Biochemist: Which surface of the target, ribosome maturation factor RimP from Clostridium, does this 82-residue minibinder cover?

The target sequence: MRNNGLIEKLNKLALPIVEGSGFELYYLEYVKEAGENIFRVYIDSDKGITLDNCVKVSKAISDVLDVEDPISEEYNLEVSSPGVFRILYTEEHLSRYIDSPVLVNLNALINGKKKYEGVLKSFDQENLVLSIENNEVILPRSKVSAVSLNPSL

The starting binder: QRIGYAPGLNQLANIWKQFMGEEDIEELLKVAKEYRKKNLTKQKIFEIVSELEKEIPKLSKEEVKEKLKEILEEIKEIIKNV

In silico complex, binder last:
């Protein structure tokens, strides 16, 4: 509830700015961390993201936010890369990173573990399928709290 | 009131959660908050985290944990020198 209508509005405002700057809008969120409201925008590129890229997109987004003023409280705007250990937030992200090494964090124990490291092989609405040491491991998505790339695997 | 230049801090938090779990995450978040308040979004943190990301595949999990603790102390030192 807190974020649904606001997140849609923020996506509509940010998407053309990020894409017009030459980058992908990877994800955005509006969260509270350590007592501060943060509007976080993740941008990506096949060439990688530099600090200068983040600064330029941040200024462009900030200019639009000054005009549209969609957030009625104090907040921090953060534009950054999702990084090498990026969270896979969406099914589009999961599809993109099939056959990539991932870390899966669980919100409940499965076989005594809350973390699984493996290669993401497939997914559907109910399950993630990992390959771990050439064995198939099926994890119910209802127990998954996050999936992240794990290139150190 | 917008401080829009913290590339690197969120990636650090993600790496921290991956290797340290919830251990001392509140301390990391407090340091990040202080960093944002001092408007220290310059290149230094981005460079530190970018280098860490390149090094992680060459390190054991325990070596990564030690590096993360060192980076946290380095960020505290950067904050102190503003």
């Amino acid at each position: 509830m807190r974020n649904n209508g606001l997140i849609e509005k923020l996506n509509k405002l940010a998407l053309p700015i990020v894409e017009g700057s030459g980058f992908e809008l990877y994800y955005l969120e509006y969260v509270k961390e350590a007592g501060e409201n943060i509007f976080r925008v993740y941008i990506d590129s096949d060439k990688g993201i530099t600090l200068d890229n983040c600064v330029k997109v941040s200024k462009a987004i900030s200019d639009v936010l000054d005009v549209e003023d969609p957030i009625s409280e104090e907040y921090n705007l953060e534009v950054s890369s999702p990084g090498v250990f990026r969270i896979l937030y969406t099914e589009e992200h999961l599809s993109r990173y099939i056959d990539s090494p991932v870390l899966v964090n669980l919100n409940a124990l499965i076989n005594g573990k809350k973390k699984y490291e493996g290669v993401l092989k497939s997914f559907d609405q109910e399950n993630l399928v990992l390959s771990i040491e050439n064995n198939e491991v099926i994890l119910p998505r209802s127990k998954v709290s996050a999936v992240s790339l794990n290139p150190s695997l | 009131q917008r401080i829009g230049y913290a590339p690197g801090l969120n990636q650090l938090a993600n790496i921290w959660k991956q290797f340290m779990g919830e251990e001392d995450i509140e301390e990391l978040l407090k340091v990040a908050k202080e960093y944002r308040k001092k408007n220290l979004t310059k290149q230094k943190i981005f460079e530190i985290v970018s280098e860490l990301e390149k090094e992680i595949p060459k390190l054991s999990k325990e070596e990564v944990k030690e590096k993360l603790k060192e980076i946290l102390e380095e960020i505290k030192e950067i904050i102190k020198n503003v």

Structural biologist: It covers a helix bearing Leu51 and Cys54, strands carrying Arg40, Tyr42 and Glu78, and a loop around Phe85. Every structure and binding outcome here comes from computation, not from an assay.

Biochemist: Suppose the binder carries L29F. Does it become a poorer binder?

Structural biologist: No, it is predicted to be about as good as before. Leu29, in the binder's second helix, only grazes target Glu33 and Ala34. Phenylalanine rests against Glu33, and binder Asn10 reaches target Ser80, but neither brings a clear benefit. The starting sequence remains the working design.

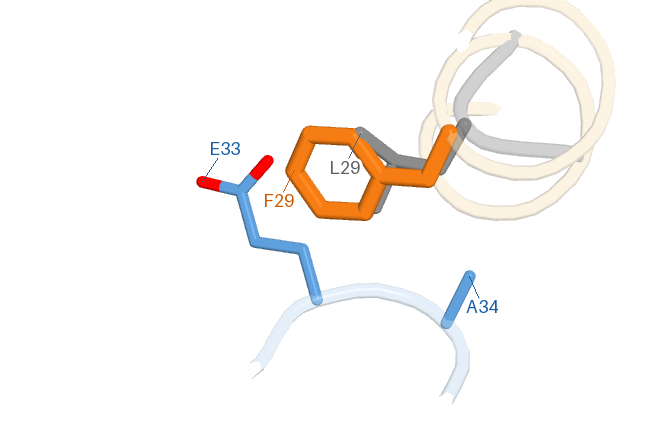
L29F beside target Glu33 and Ala34, with the old side chain gray, the new one orange and target residues blue. Throughout, dashed lines are the polar contacts of just the one model drawn; only those that persist from model to model count as bonds in the text.

Biochemist: True or false: K17L weakens binding.

Structural biologist: True, predicted binding is weaker, and we keep lysine. Lys17, in the binder's first helix, only brushes target Lys115. The mutant cannot be placed reliably, and so slight an original contact does not explain the loss.

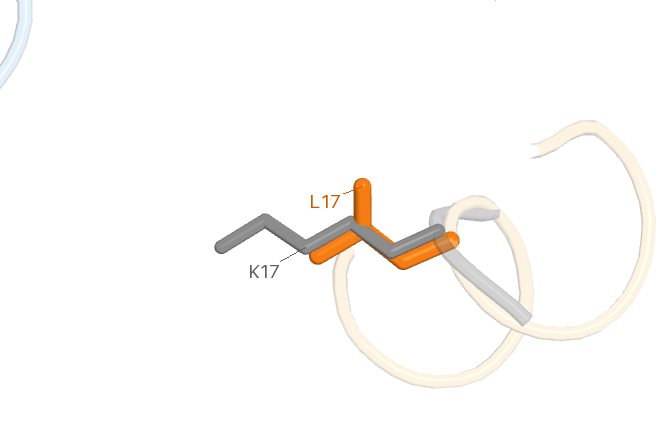
K17L, with no target residue near enough to be drawn.

Biochemist: Would A13L bind better or worse than the working design?

Structural biologist: Better, by prediction, so it becomes the working design. Ala13, in the first helix, has no lasting target contact, and leucine just reaches target Glu33. Farther away, binder Gln1 gains hydrogen bonds to target Asp66 and Tyr75. The benefit may be indirect, perhaps because leucine steadies the binder's position.

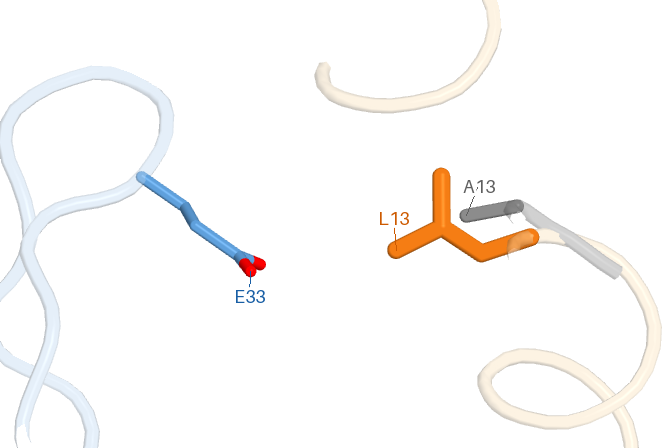
A13L near target Glu33.

Biochemist: How would you characterise the outcome of Q18Y/R36L/F46Y?

Structural biologist: Greatly impaired binding is predicted, with no trustworthy placement, so the mutant is dropped. Binder Gln18 lies against target Phe85 and Leu103 and hydrogen-bonds with Lys115 and Leu149. Binder Arg36 forms salt bridges with target Glu33, Glu36 and Glu78, while binder Phe46 rests on target Thr50. Removing a positive charge from that acidic patch is a plausible cause, but the substitutions cannot be separated.

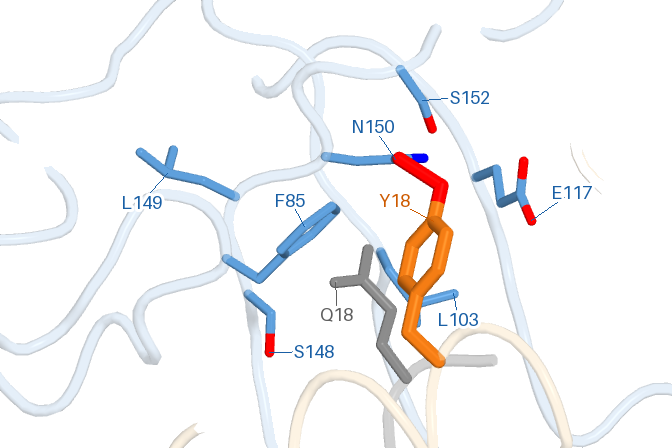
Q18Y among target residues including Phe85, Leu103, Ser148 and Leu149.

Biochemist: In deciding what to keep, should we expect Q18H alone to bind worse?

Structural biologist: No, it is expected to bind about the same, and glutamine stays. Histidine preserves the contacts with target Phe85 and Leu103, while the hydrogen bonds move to Ser148 and Asn150. One set of polar partners seems to serve as well as another.

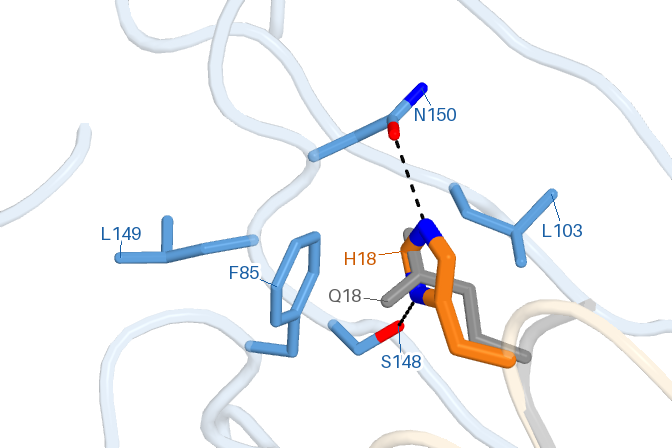
Q18H with target Phe85, Leu103, Ser148, Leu149 and Asn150.

Biochemist: Suppose E53W is present. Is the binder poorer for it?

Structural biologist: Yes, far poorer in the prediction, with no dependable binding arrangement, so it is discarded. Glu53, in the binder's third helix, lies against target Val84 and Phe85 and hydrogen-bonds to the Val84 backbone. Tryptophan cannot accept a hydrogen bond as a carboxylate does, and is probably too bulky for this loop.

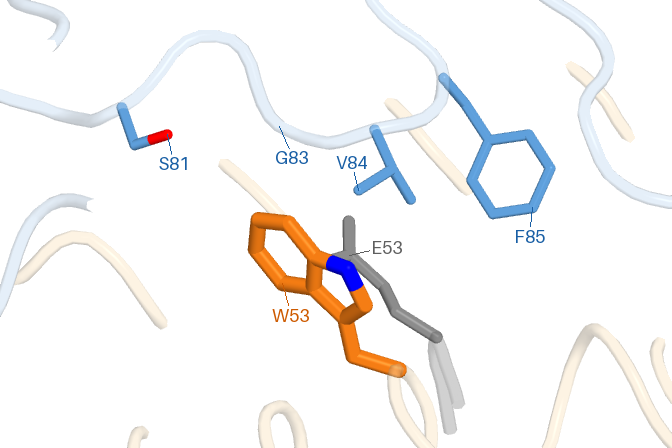
E53W at target Ser81, Gly83, Val84 and Phe85.

Biochemist: True or false: Q1D makes a weaker binder.

Structural biologist: True, the computed binding weakens, and Gln1 stays. At the binder's N-terminus, glutamine hydrogen-bonds to target Asp66 and Tyr75. Aspartate loses those bonds and only skims target Glu73, Glu74 and Tyr75. A negative charge is probably unwelcome among these acidic residues.

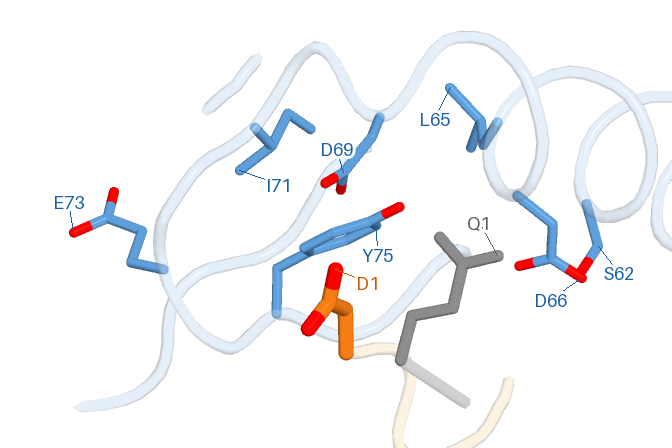
Q1D near target residues including Asp66, Glu73 and Tyr75.

Biochemist: Next door, would R2H bind better or worse?

Structural biologist: Neither; the prediction is about the same, so we retain arginine. In the working design, binder Arg2 makes backbone hydrogen bonds with target Tyr75 and Leu77 and also bonds to Asn76. Histidine keeps the Tyr75 link and leans on target Glu74. Backbone pairing needs no particular side chain, which may explain the tolerance.

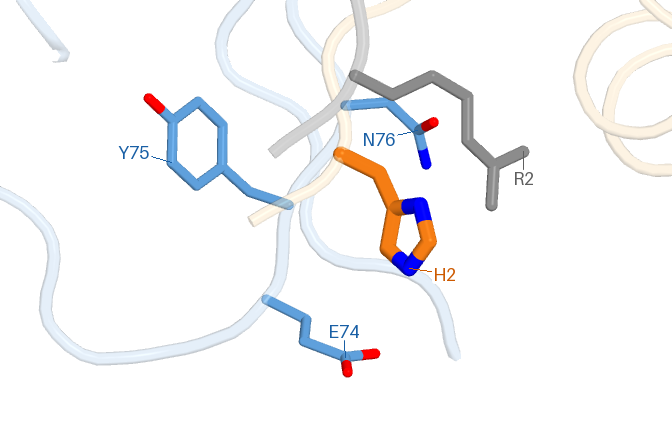
R2H alongside target Glu74, Tyr75 and Asn76.

Biochemist: What is the binding outcome of N10A?

Structural biologist: Improved binding is predicted, and this becomes the working design. Asn10, in the first helix, hydrogen-bonds to target Arg40 and Glu78. Alanine gives up those bonds and sits against Arg40 and Tyr42, while binder Gly8 and Gln11 gain hydrogen bonds to target Ser80. A smaller side chain may let the helix settle more snugly. Binder Gln1 loses its hydrogen bonds too, so they appear dispensable.

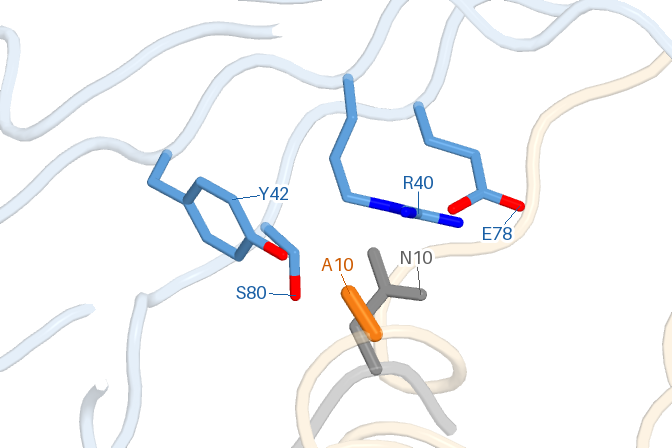
N10A facing target Arg40, Tyr42, Glu78 and Ser80.

Biochemist: Should the F46Q mutant bind worse than that design?

Structural biologist: Yes, it is modelled as worse and is not kept. Phe46, in the third helix, covers target Thr50 and Leu51. Glutamine still meets Leu51 and adds a hydrogen bond to the Ile49 backbone, but loses Thr50, and the bond from binder Gly8 to target Ser80 disappears. The new polar contact apparently cannot replace the ring's broad hydrophobic face.

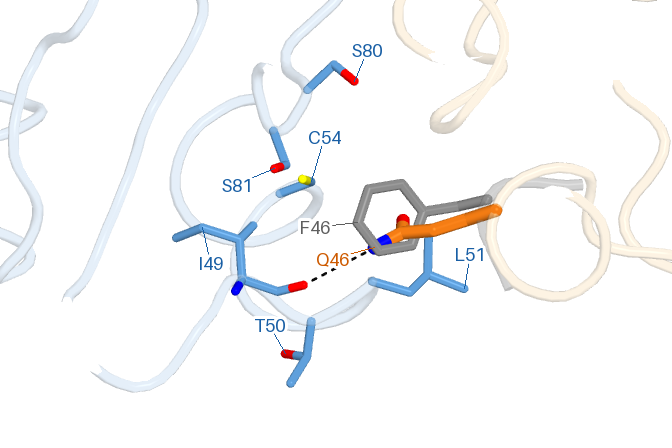
F46Q near target residues including Ile49, Thr50 and Leu51.

Biochemist: Suppose we have Y5F/A10I/I56V. Does that make a poorer binder?

Structural biologist: Yes, a much poorer one by prediction, and it is set aside. Binder position 5 still touches target Val55 and Ser58, and position 56 still meets target Phe85. Isoleucine at binder position 10 adds target Ser80 to Arg40 and Tyr42, but binder Gln11 leaves target Ser81 and Gly83, and Gly8 loses its bond to Ser80. Extra bulk may displace the first helix, though no substitution is isolated.

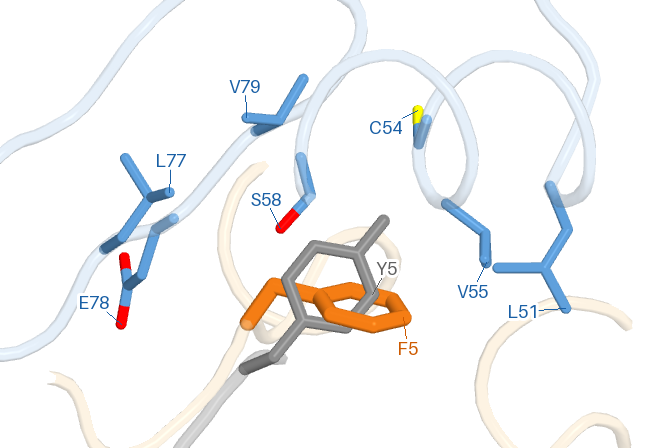
Y5F near target residues including Val55, Ser58 and Leu77.

Biochemist: True or false: Y5F/A10W/E53I weakens binding.

Structural biologist: True, it is predicted to be far weaker, with no credible placement, and we leave it behind. Tryptophan needs much more room than binder Ala10 occupies against target Arg40 and Tyr42. Isoleucine cannot reproduce the hydrogen bond from binder Glu53 to target Val84. Either could be responsible, as could removing the hydroxyl of binder Tyr5, which lies on target Val55 and Ser58.

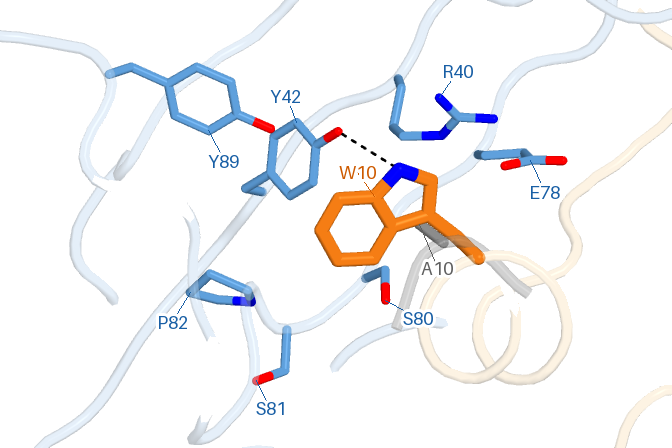
A10W among target residues including Arg40, Tyr42, Glu78 and Ser80.

Biochemist: Would G4V/K33A bind better or worse than the working design?

Structural biologist: Better, as modelled, and both substitutions are carried forward. Gly4, in the binder's opening loop, hardly reaches target Leu77, whereas valine rests against it. In the second helix, Lys33 hydrogen-bonds to the backbone of target Ala34, and alanine loses that bond. Binder Pro7 also takes over from Gly8 and Gln11 in bonding to target Ser80. Valine's branched shape suits a position beside a strand, but the credit belongs to the pair.

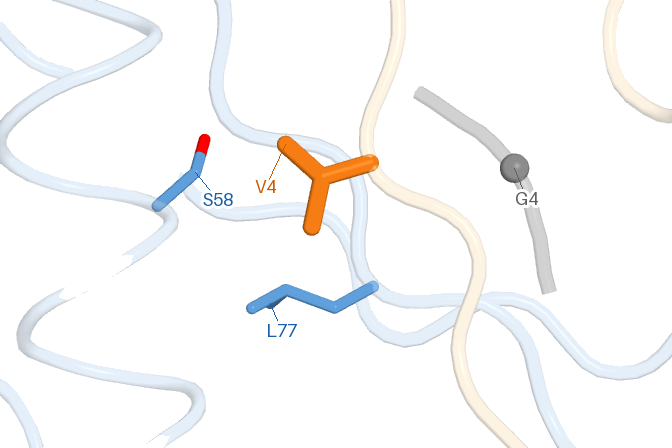
G4V by target Ser58 and Leu77, with the old binder overlaid on the new pose.

Biochemist: How would you describe the outcome of Q18S/D24E/T41S?

Structural biologist: Predicted binding improves, making this the working design. Binder Gln18 contacts target Leu103 and hydrogen-bonds with Lys115 and Leu149, while serine only skims that region. Binder positions 24 and 41 have no persistent target contact before or after. The contacts do not explain the gain, though they suggest that glutamine's bonds are unnecessary.

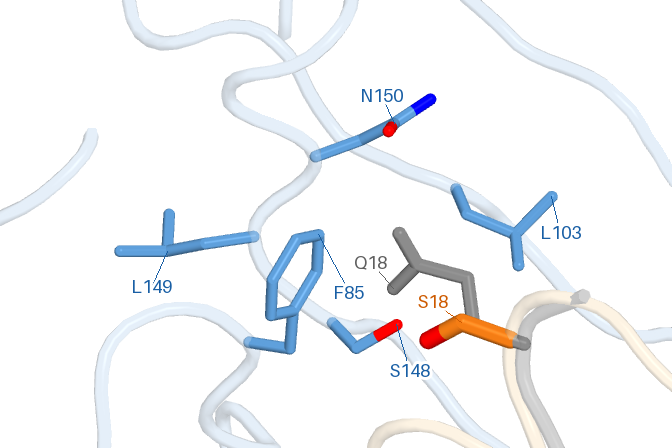
Q18S near target Phe85, Leu103, Ser148, Leu149 and Asn150.

Biochemist: Should we expect P7V to bind worse?

Structural biologist: No, about the same is expected, and proline stays. Pro7, early in the first helix, nestles against target Leu51 and Cys54, and its backbone hydrogen-bonds to Ser80. Valine loses Ser80 but keeps the other contacts, suggesting that a compact nonpolar side chain is what matters.

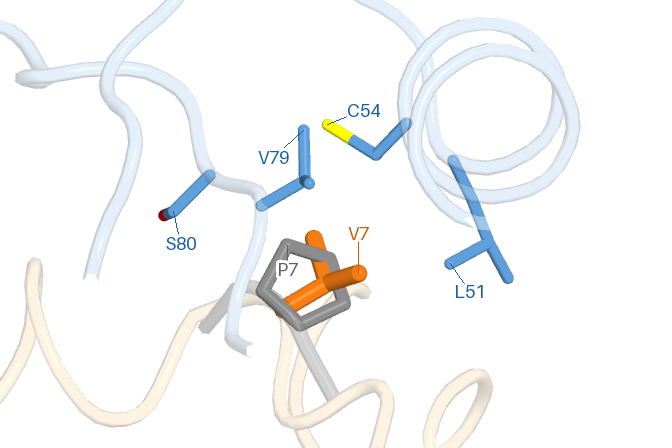
P7V against target Leu51, Cys54, Val79 and Ser80.

Biochemist: Suppose Q11Y is introduced. Does the binder become poorer?

Structural biologist: Yes, the prediction is far poorer, so glutamine stays. Binder Gln11 fits against target Ser81 and Gly83, and tyrosine keeps only Gly83. Binder Ala10 also loses target Arg40, and binder Glu53 loses target Phe85. The rigid ring probably pushes the binder away from this loop.

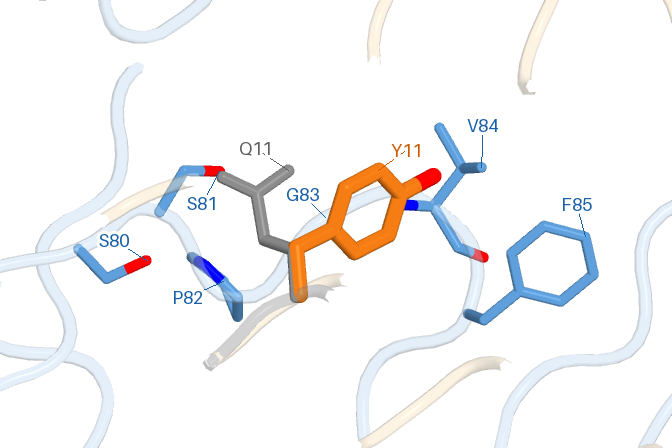
Q11Y beside the target stretch from Ser80 to Phe85.

Biochemist: Which design is best overall?

Structural biologist: The one carrying G4V/N10A/A13L/Q18S/D24E/K33A/T41S. It is predicted to bind far better than the start, with a confidently modelled interface.

Its sequence: QRIVYAPGLAQLLNIWKSFMGEEEIEELLKVAAEYRKKNLSKQKIFEIVSELEKEIPKLSKEEVKEKLKEILEEIKEIIKNV

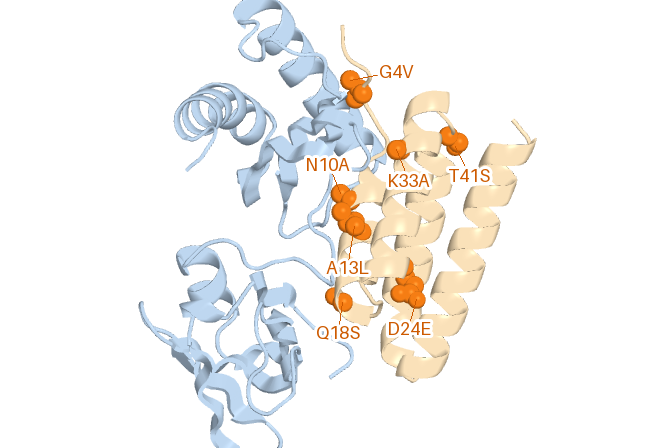
The final complex, with the target pale blue, the binder pale orange and side chains that differ from the start as orange spheres.

Biochemist: So what does this target want from a binder?

Structural biologist: The predictions favor hydrophobic cover of two patches. Target Leu51 and its neighbors take a compact nonpolar residue at binder position 7 and phenylalanine at 46, while target Phe85 meets binder Ile15, Phe19 and Ile56. Between them, the predictions favor a small alanine at binder position 10, glutamine at 11 and glutamate at 53, bonded to the target's Val84 backbone. Leucine at 13 and lysine at 17 are also preferred, for less clear reasons.

In the final model, the binder's opening loop pairs its backbone with target Leu77, and binder Arg2 and Arg36 meet target Asp66 and Glu78 respectively, although histidine is tolerated at position 2. The predictions argue against large aromatic rings at binder positions 11 and 53, glutamine in place of Phe46, a negative charge at position 1 and, less certainly, extra bulk at position 10.